The target is the protein component of ribonuclease P from Dermabacteraceae.

Target sequence: MIVHLAVLSSPEVKRIQEEPRVGFVVSKKVGNSVVRSRTKRRLREIMRARLDSLPAYASVIVRTRAGINEIDHDTLVGEVDSALASALRKLERRTAKKEGAQG

Starting binder: NSEIDVIYQFILNALHEMKEDGDDEEDIKEFKKELKKMFVGLFKGLGMSDKKAKKLTDELVAAVDEELASQ

Structure prediction before any mutation:
């Protein structure tokens, strides 16, 4: 599972965006359309509970790989949390670089 | 450092990673659909017409595709 994350910090975006924008992409390798729709719904519910842990102006896409099909809830939550932590670490590194260059 | 540059890099990094992961054309197409939905929504929220938001988003994705094809 992979989380893609960016932060748009202009005053215009901050004025219109009250919570993170989250999208979901389920690989065709996960299963048929019924299985993919169910997986997307499960991911959406898990991410809804985690919006407060994301930057408010974040744009986030959660992408699944093969092997997520029929996995139990706790395992799926663990996969989401691991991918989210990785994406947040990447953002922190980018932000640290940008702040160092800031006048 | 415009918001457009941040969005371009987001799309570029995501699509590059999908291609490196060996994701097939159908999965990439679905990802692009989600990218377009997300950024059309953002641009419309910023005051762009639906038509202009779709055009700009399509141009960003096409520019990324062209860059990746030239690698």
């Amino acid at each position: 599972m992979i989380v893609h994350l960016a932060v748009l910090s202009s005053p215009e975006v901050k004025r219109i965006q009250e919570e993170p924008r989250v999208g979901f992409v389920v690989s065709k390798k996960v299963g048929n359309s019924v299985v993919r729709s169910r997986t997307k719904r499960r991911l959406r519910e898990i991410m809804r509970a985690r919006l407060d842990s994301l930057p408010a102006y974040a744009s986030v896409i959660v992408r699944t790989r093969a092997g997520i099909n029929e996995i139990d809830h706790d395992t799926l939550v663990g996969e989401v949390d691991s991918a989210l932590a990785s994406a947040l670490r990447k953002l922190e590194r980018r932000t640290a670089k940008k702040e160092g260059a800031q006048g | 450092n415009s918001e457009i540059d941040v969005i371009y890099q987001f799309i570029l990094n995501a699509l590059h990673e999908m291609k490196e992961d060996g994701d097939d054309e159908e999965d990439i197409k679905e990802f692009k659909k989600e990218l377009k939905k997300m950024f059309v929504g953002l641009f419309k929220g910023l005051g762009m017409s639906d038509k202009k938001a779709k055009k700009l988003t399509d141009e960003l994705v096409a520019a990324v595709d062209e860059e990746l094809a030239s690698q």

All structures and mutation effects here are computed, not measured.

Q: What do the binder mutations E3D, F31Q, L42G and L46K do together?

A: Predicted affinity falls sharply. In helix 1, the shorter D3 keeps a hydrogen bond to target S9 but loses L8 and S10. In helix 2, Q31 gives up packing against target H4, V25, I61 and R63, while G42 and K46 no longer cover target V13. Lost hydrophobic contact is a likely cause.

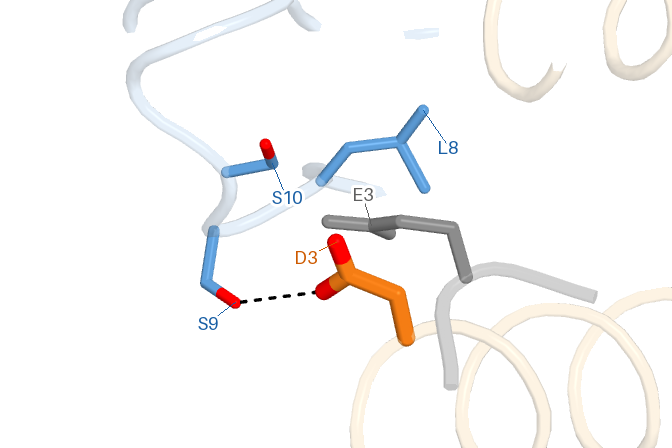
E3D beside target L8, S9 and S10, with the old side chain gray, the new one orange and target residues blue. In every panel, a dashed line is a polar contact in that particular model; the discussion ignores those that don't recur across predictions.

Q: How does V6E, in helix 1, fare?

A: It is predicted to be neutral, so the baseline, the best design so far, stays. Glutamate keeps valine's packing on target L8 and adds hydrogen bonds to S9, perhaps only offsetting the cost of shedding water.

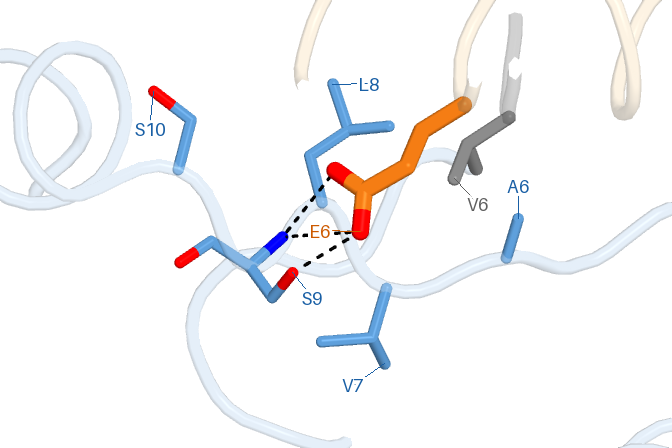
V6E with target L8, S9 and S10.

Q: What about F10H with D27E?

A: The pair is computed to be unfavorable. The smaller, more polar H10 still lies on target H4, L5 and A6 but loses I61. In helix 2, E27 keeps its bonds to target S27 and K29 but loses one to the K28 backbone. Either loss could matter.

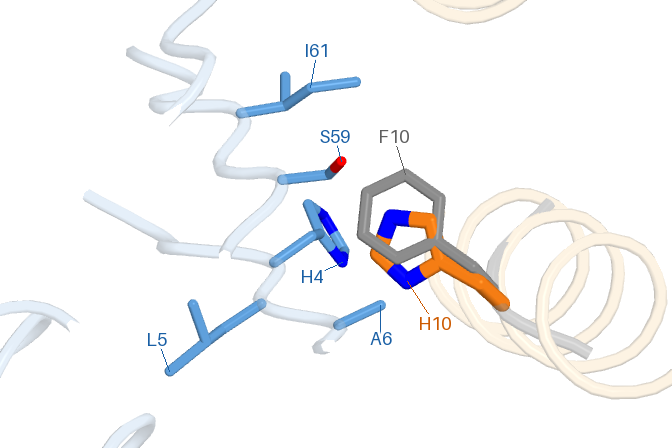
F10H with target H4, L5, A6 and I61.

Q: What happens with F39M in helix 2?

A: Predicted affinity falls. F39 only grazes target S59, and methionine makes no lasting contact. Binder L42 also loses target R21, so the ring may help position its neighbors.

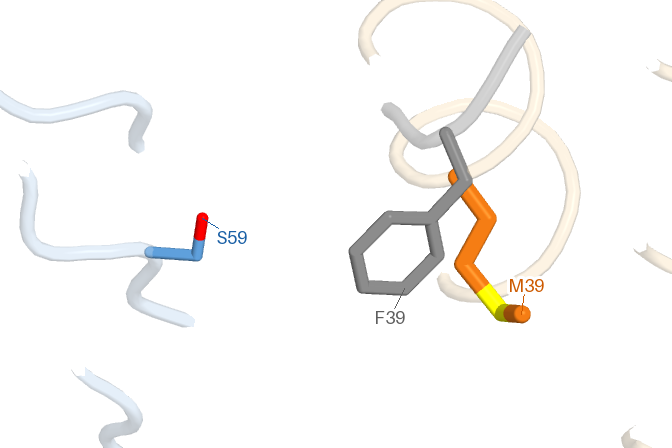
F39M near target S59.

Q: How do D21E and M38Y compare with the baseline?

A: They are predicted to be strongly deleterious. E21, in helix 1, retains the salt bridges to target R63 and R65. Y38, in helix 2, gains hydrogen bonds to target S59 and the R21 backbone but loses I61. A rigid ring may fit these strands less well than flexible methionine.

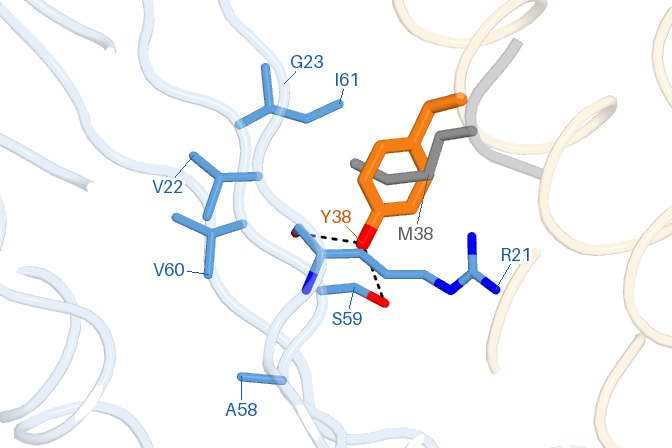
M38Y with target R21, V22, S59 and I61.

Q: What follows from E26F and E34D, both in helix 2?

A: Predicted affinity drops steeply. F26 touches target K28 but cannot form a salt bridge. The shorter D34 leaves the target strand at G23, F24 and V25 and pairs with K40 instead. Salt bridges to target K29 and R65 also vanish.

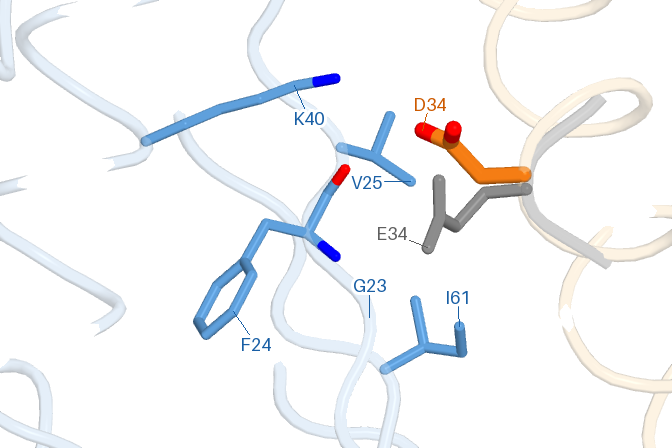
E34D with target G23, F24, V25 and K40.

Q: And I7T with E26I?

A: This variant is computed to be unfavorable. In helix 1, the smaller, polar T7 scarcely reaches target L8, which isoleucine packs against. I26 keeps contact with target K28 but forfeits the charge pairing.

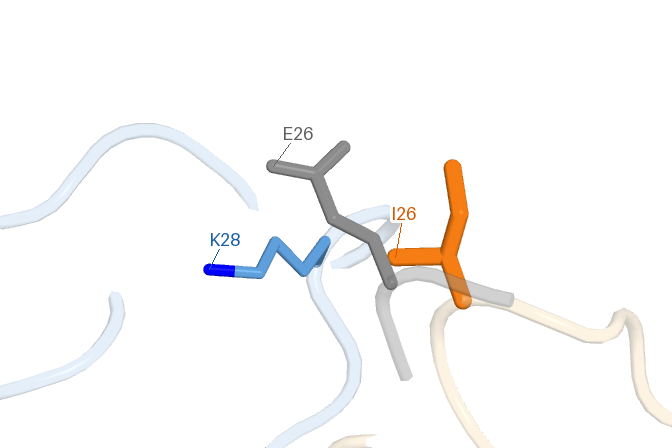
E26I beside target K28.

Q: What is the effect of E3A with L42A?

A: Predicted affinity declines. A3 trades its contacts with the target's L8–S10 loop for a backbone hydrogen bond to E12. A42 is too short to pack on target V13 and R21, and gains elsewhere apparently do not compensate.

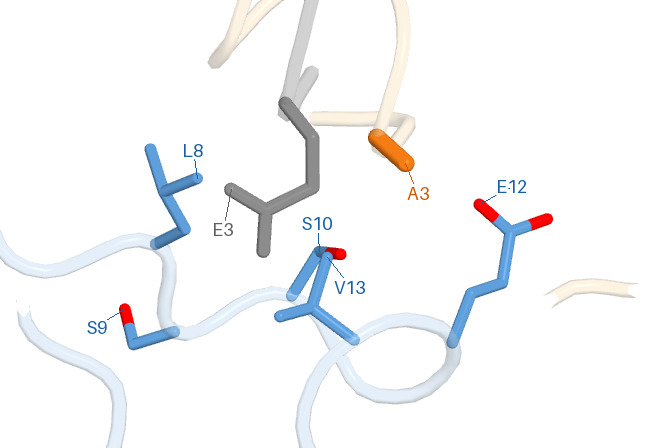
E3A with target L8, S9, S10 and E12.

Q: What do F10I and D24W do?

A: They are computed to be highly unfavorable. The binder shifts, with I10 resting on target L8 rather than H4, L5, A6 and I61. W24, in the loop after helix 1, loses the salt bridge to target K29. Hydrophobicity alone may not replace a flat ring at position 10.

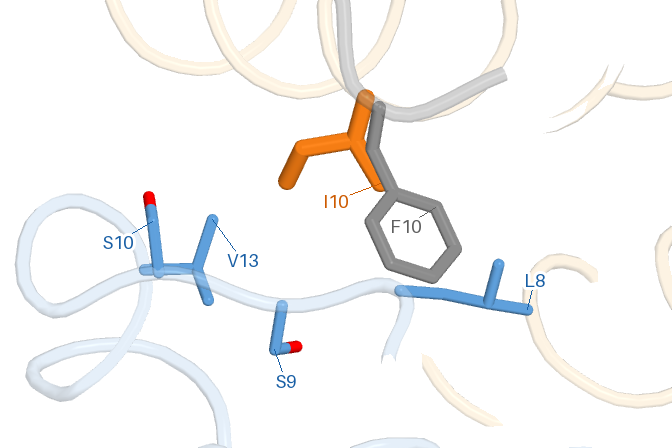
F10I with target L8, S9, S10 and V13, the old binder overlaid on the new pose.

Q: How does E26D with L42Y turn out?

A: The combination is predicted to be deleterious. D26 keeps its charge but loses the salt bridge to target K28. The bulkier Y42 retains target V13 and swaps R21 for L8.

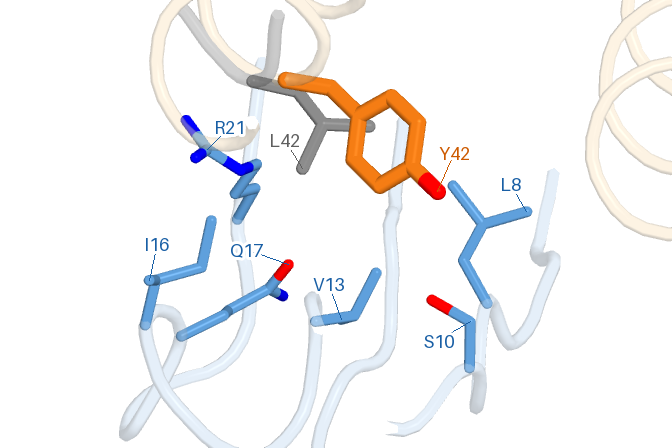
L42Y with target L8, V13 and R21.

Q: What if D21E, E26D, I28V and E66A are combined?

A: Predicted affinity is about unchanged, and the baseline stays. E21 preserves both arginine salt bridges, D26 lets go of target K28, and binder positions 28 and 66 make no lasting target contact. D21E and E26D thus seem tolerable, casting suspicion on their earlier partners, M38Y and L42Y.

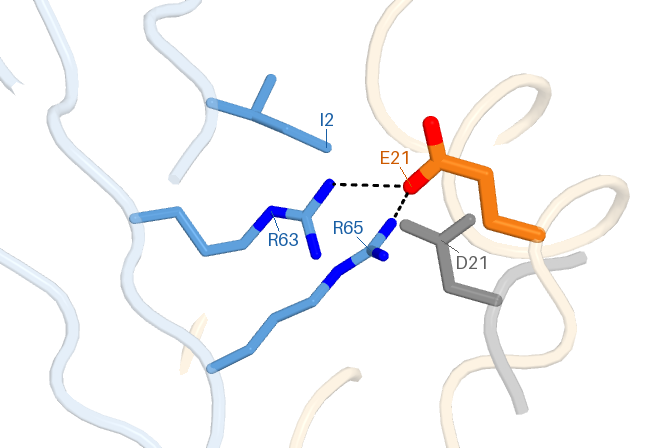
D21E with target R63 and R65.

Q: What comes of E3L with E30L?

A: Predicted affinity rises, and this variant becomes the baseline. L3 exchanges hydrogen bonds with target S9 and S10 for packing on L8 and V13. In helix 2, E30 only brushes target V25, whereas L30 packs on K28. Burying more nonpolar surface may explain the gain, though neither mutation is tested alone.

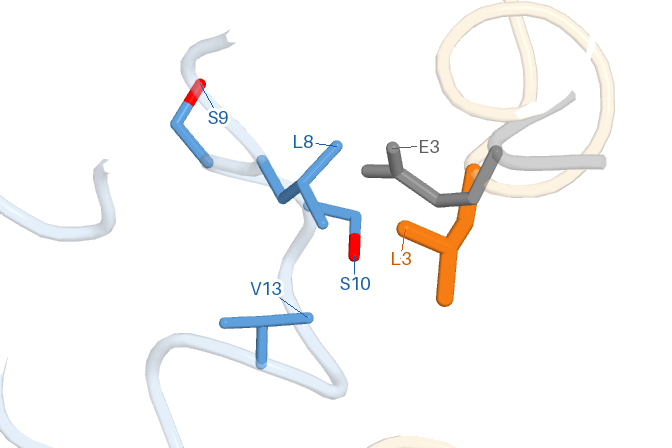
E3L with target L8, S9, S10 and V13.

Q: How do I7L and D21H fare?

A: They are computed to be unfavorable. L7 packs on target L8 as isoleucine does, but the largely uncharged H21 loses the salt bridge to target R65. That fits a preference for an acid here.

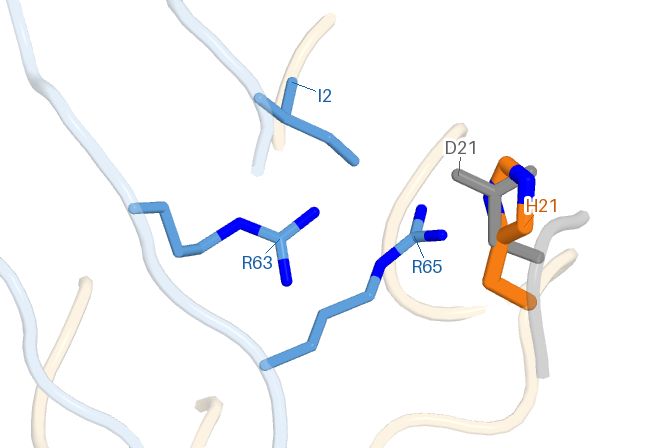
D21H near target R63 and R65.

Q: What does L46K do alone?

A: Predicted affinity falls. Leucine packs on target E12 and I16, while lysine keeps I16 and forms a salt bridge with E12. An exposed charge pair may be worth less than leucine's nonpolar cover.

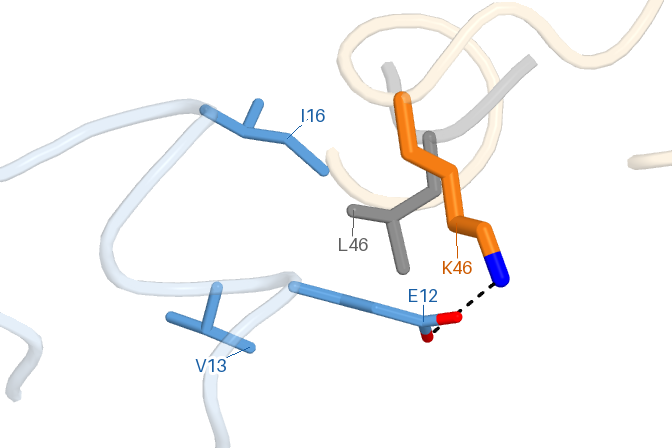
L46K with target E12, V13 and I16.

Q: What about L35A in helix 2?

A: It is predicted to be beneficial and is carried forward. Alanine barely reaches target I61, where leucine packs, and binder F31 loses target R63. The contacts do not explain the gain, though a smaller side chain might ease crowding.

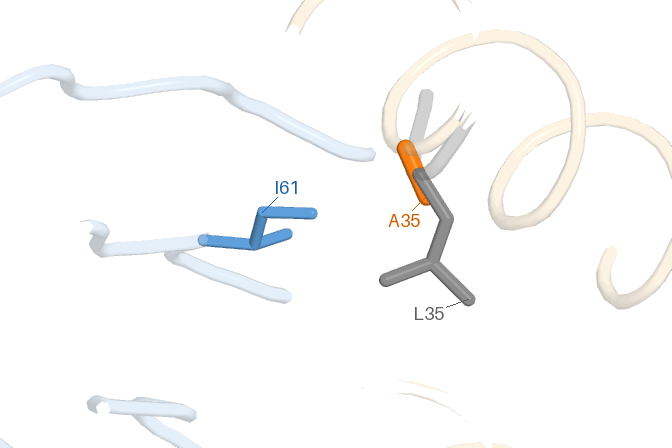
L35A beside target I61.

Q: What happens with F10Q, A14T, L30E and A35Y?

A: Predicted affinity plunges. Polar Q10 abandons the ring's packing on the target strands, and binder V6 and I7 lose target L8. T14 still meets target H4, E30 makes only glancing contacts, as L30 does in this baseline, and Y35 restores packing on target I61. Losing F10 is a plausible cause, but it is not isolated.

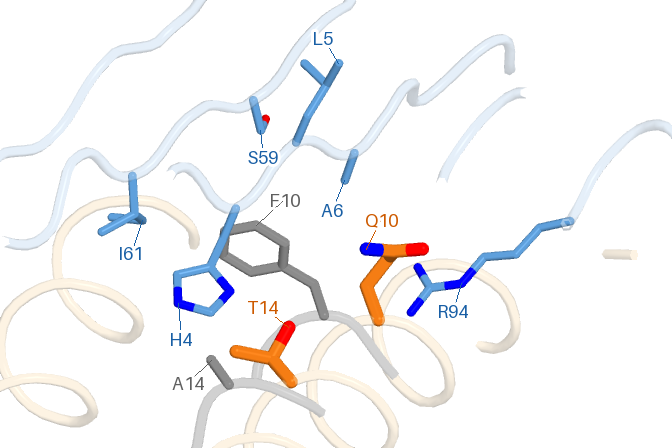
F10Q and A14T with target H4, A6, I61 and R94.

Q: What do V6E, D23S, D24S and G45E do together?

A: The set is computed to be favorable and becomes the baseline. E6 adds hydrogen bonds to the target's S9–S10 loop. In the binder's loop, S23 replaces a salt bridge to target R63 with a hydrogen bond, and position 24 remains out of contact. In helix 2, glycine barely meets target I16, whereas E45 packs on it, bonds to the Q17 backbone and pairs with R21. These contacts may help, but only V6E has been tried alone, with a neutral prediction on an earlier baseline.

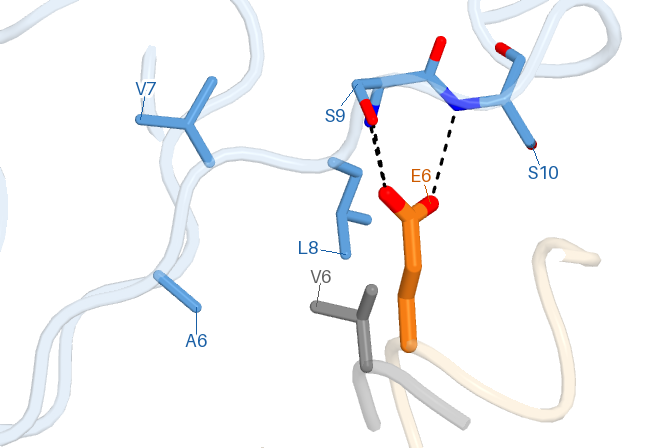
V6E with target L8, S9 and S10.

This variant is the best overall, with a confidently modelled interface and predicted affinity far above the start. It carries E3L, V6E, D23S, D24S, E30L, L35A and G45E.

Final binder: NSLIDEIYQFILNALHEMKEDGSSEEDIKLFKKEAKKMFVGLFKELGMSDKKAKKLTDELVAAVDEELASQ

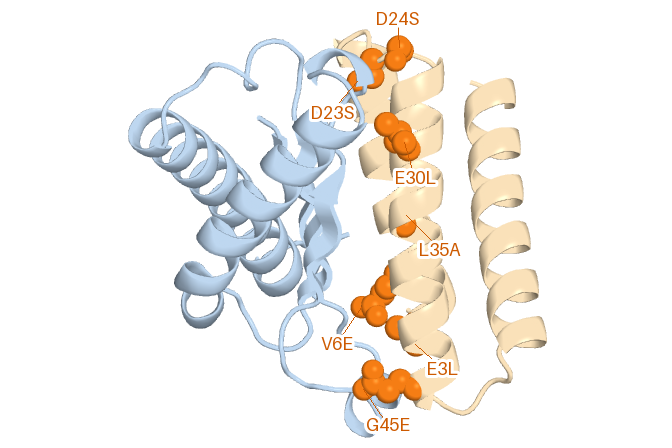
The final complex, with the target pale blue, the binder pale orange and side chains that differ from the start as orange spheres.

The predictions favor a hydrophobic center laid across the target's strands: aromatic binder F10 and F31 around target H4 and I61, flexible M38 over R21, V22 and S59, and F39 alongside. They favor small alanine at binder position 35 and leucines at 42 and 46, near target I16. Leucines at 3 and 30, against target L8 and K28, are favored as a pair.

Around that center, the models favor acids that can reach their partners: binder position 21 at target R63 and R65, D27 at S27 and the K28 backbone, E34 along G23–V25, and possibly E45 at R21. They argue against replacing F10, enlarging M38, shrinking or enlarging L42, and shortening E34, although that evidence comes from combined mutations. They also disfavor methionine at 39 and lysine at 46, where a new salt bridge does not make up for the lost leucine.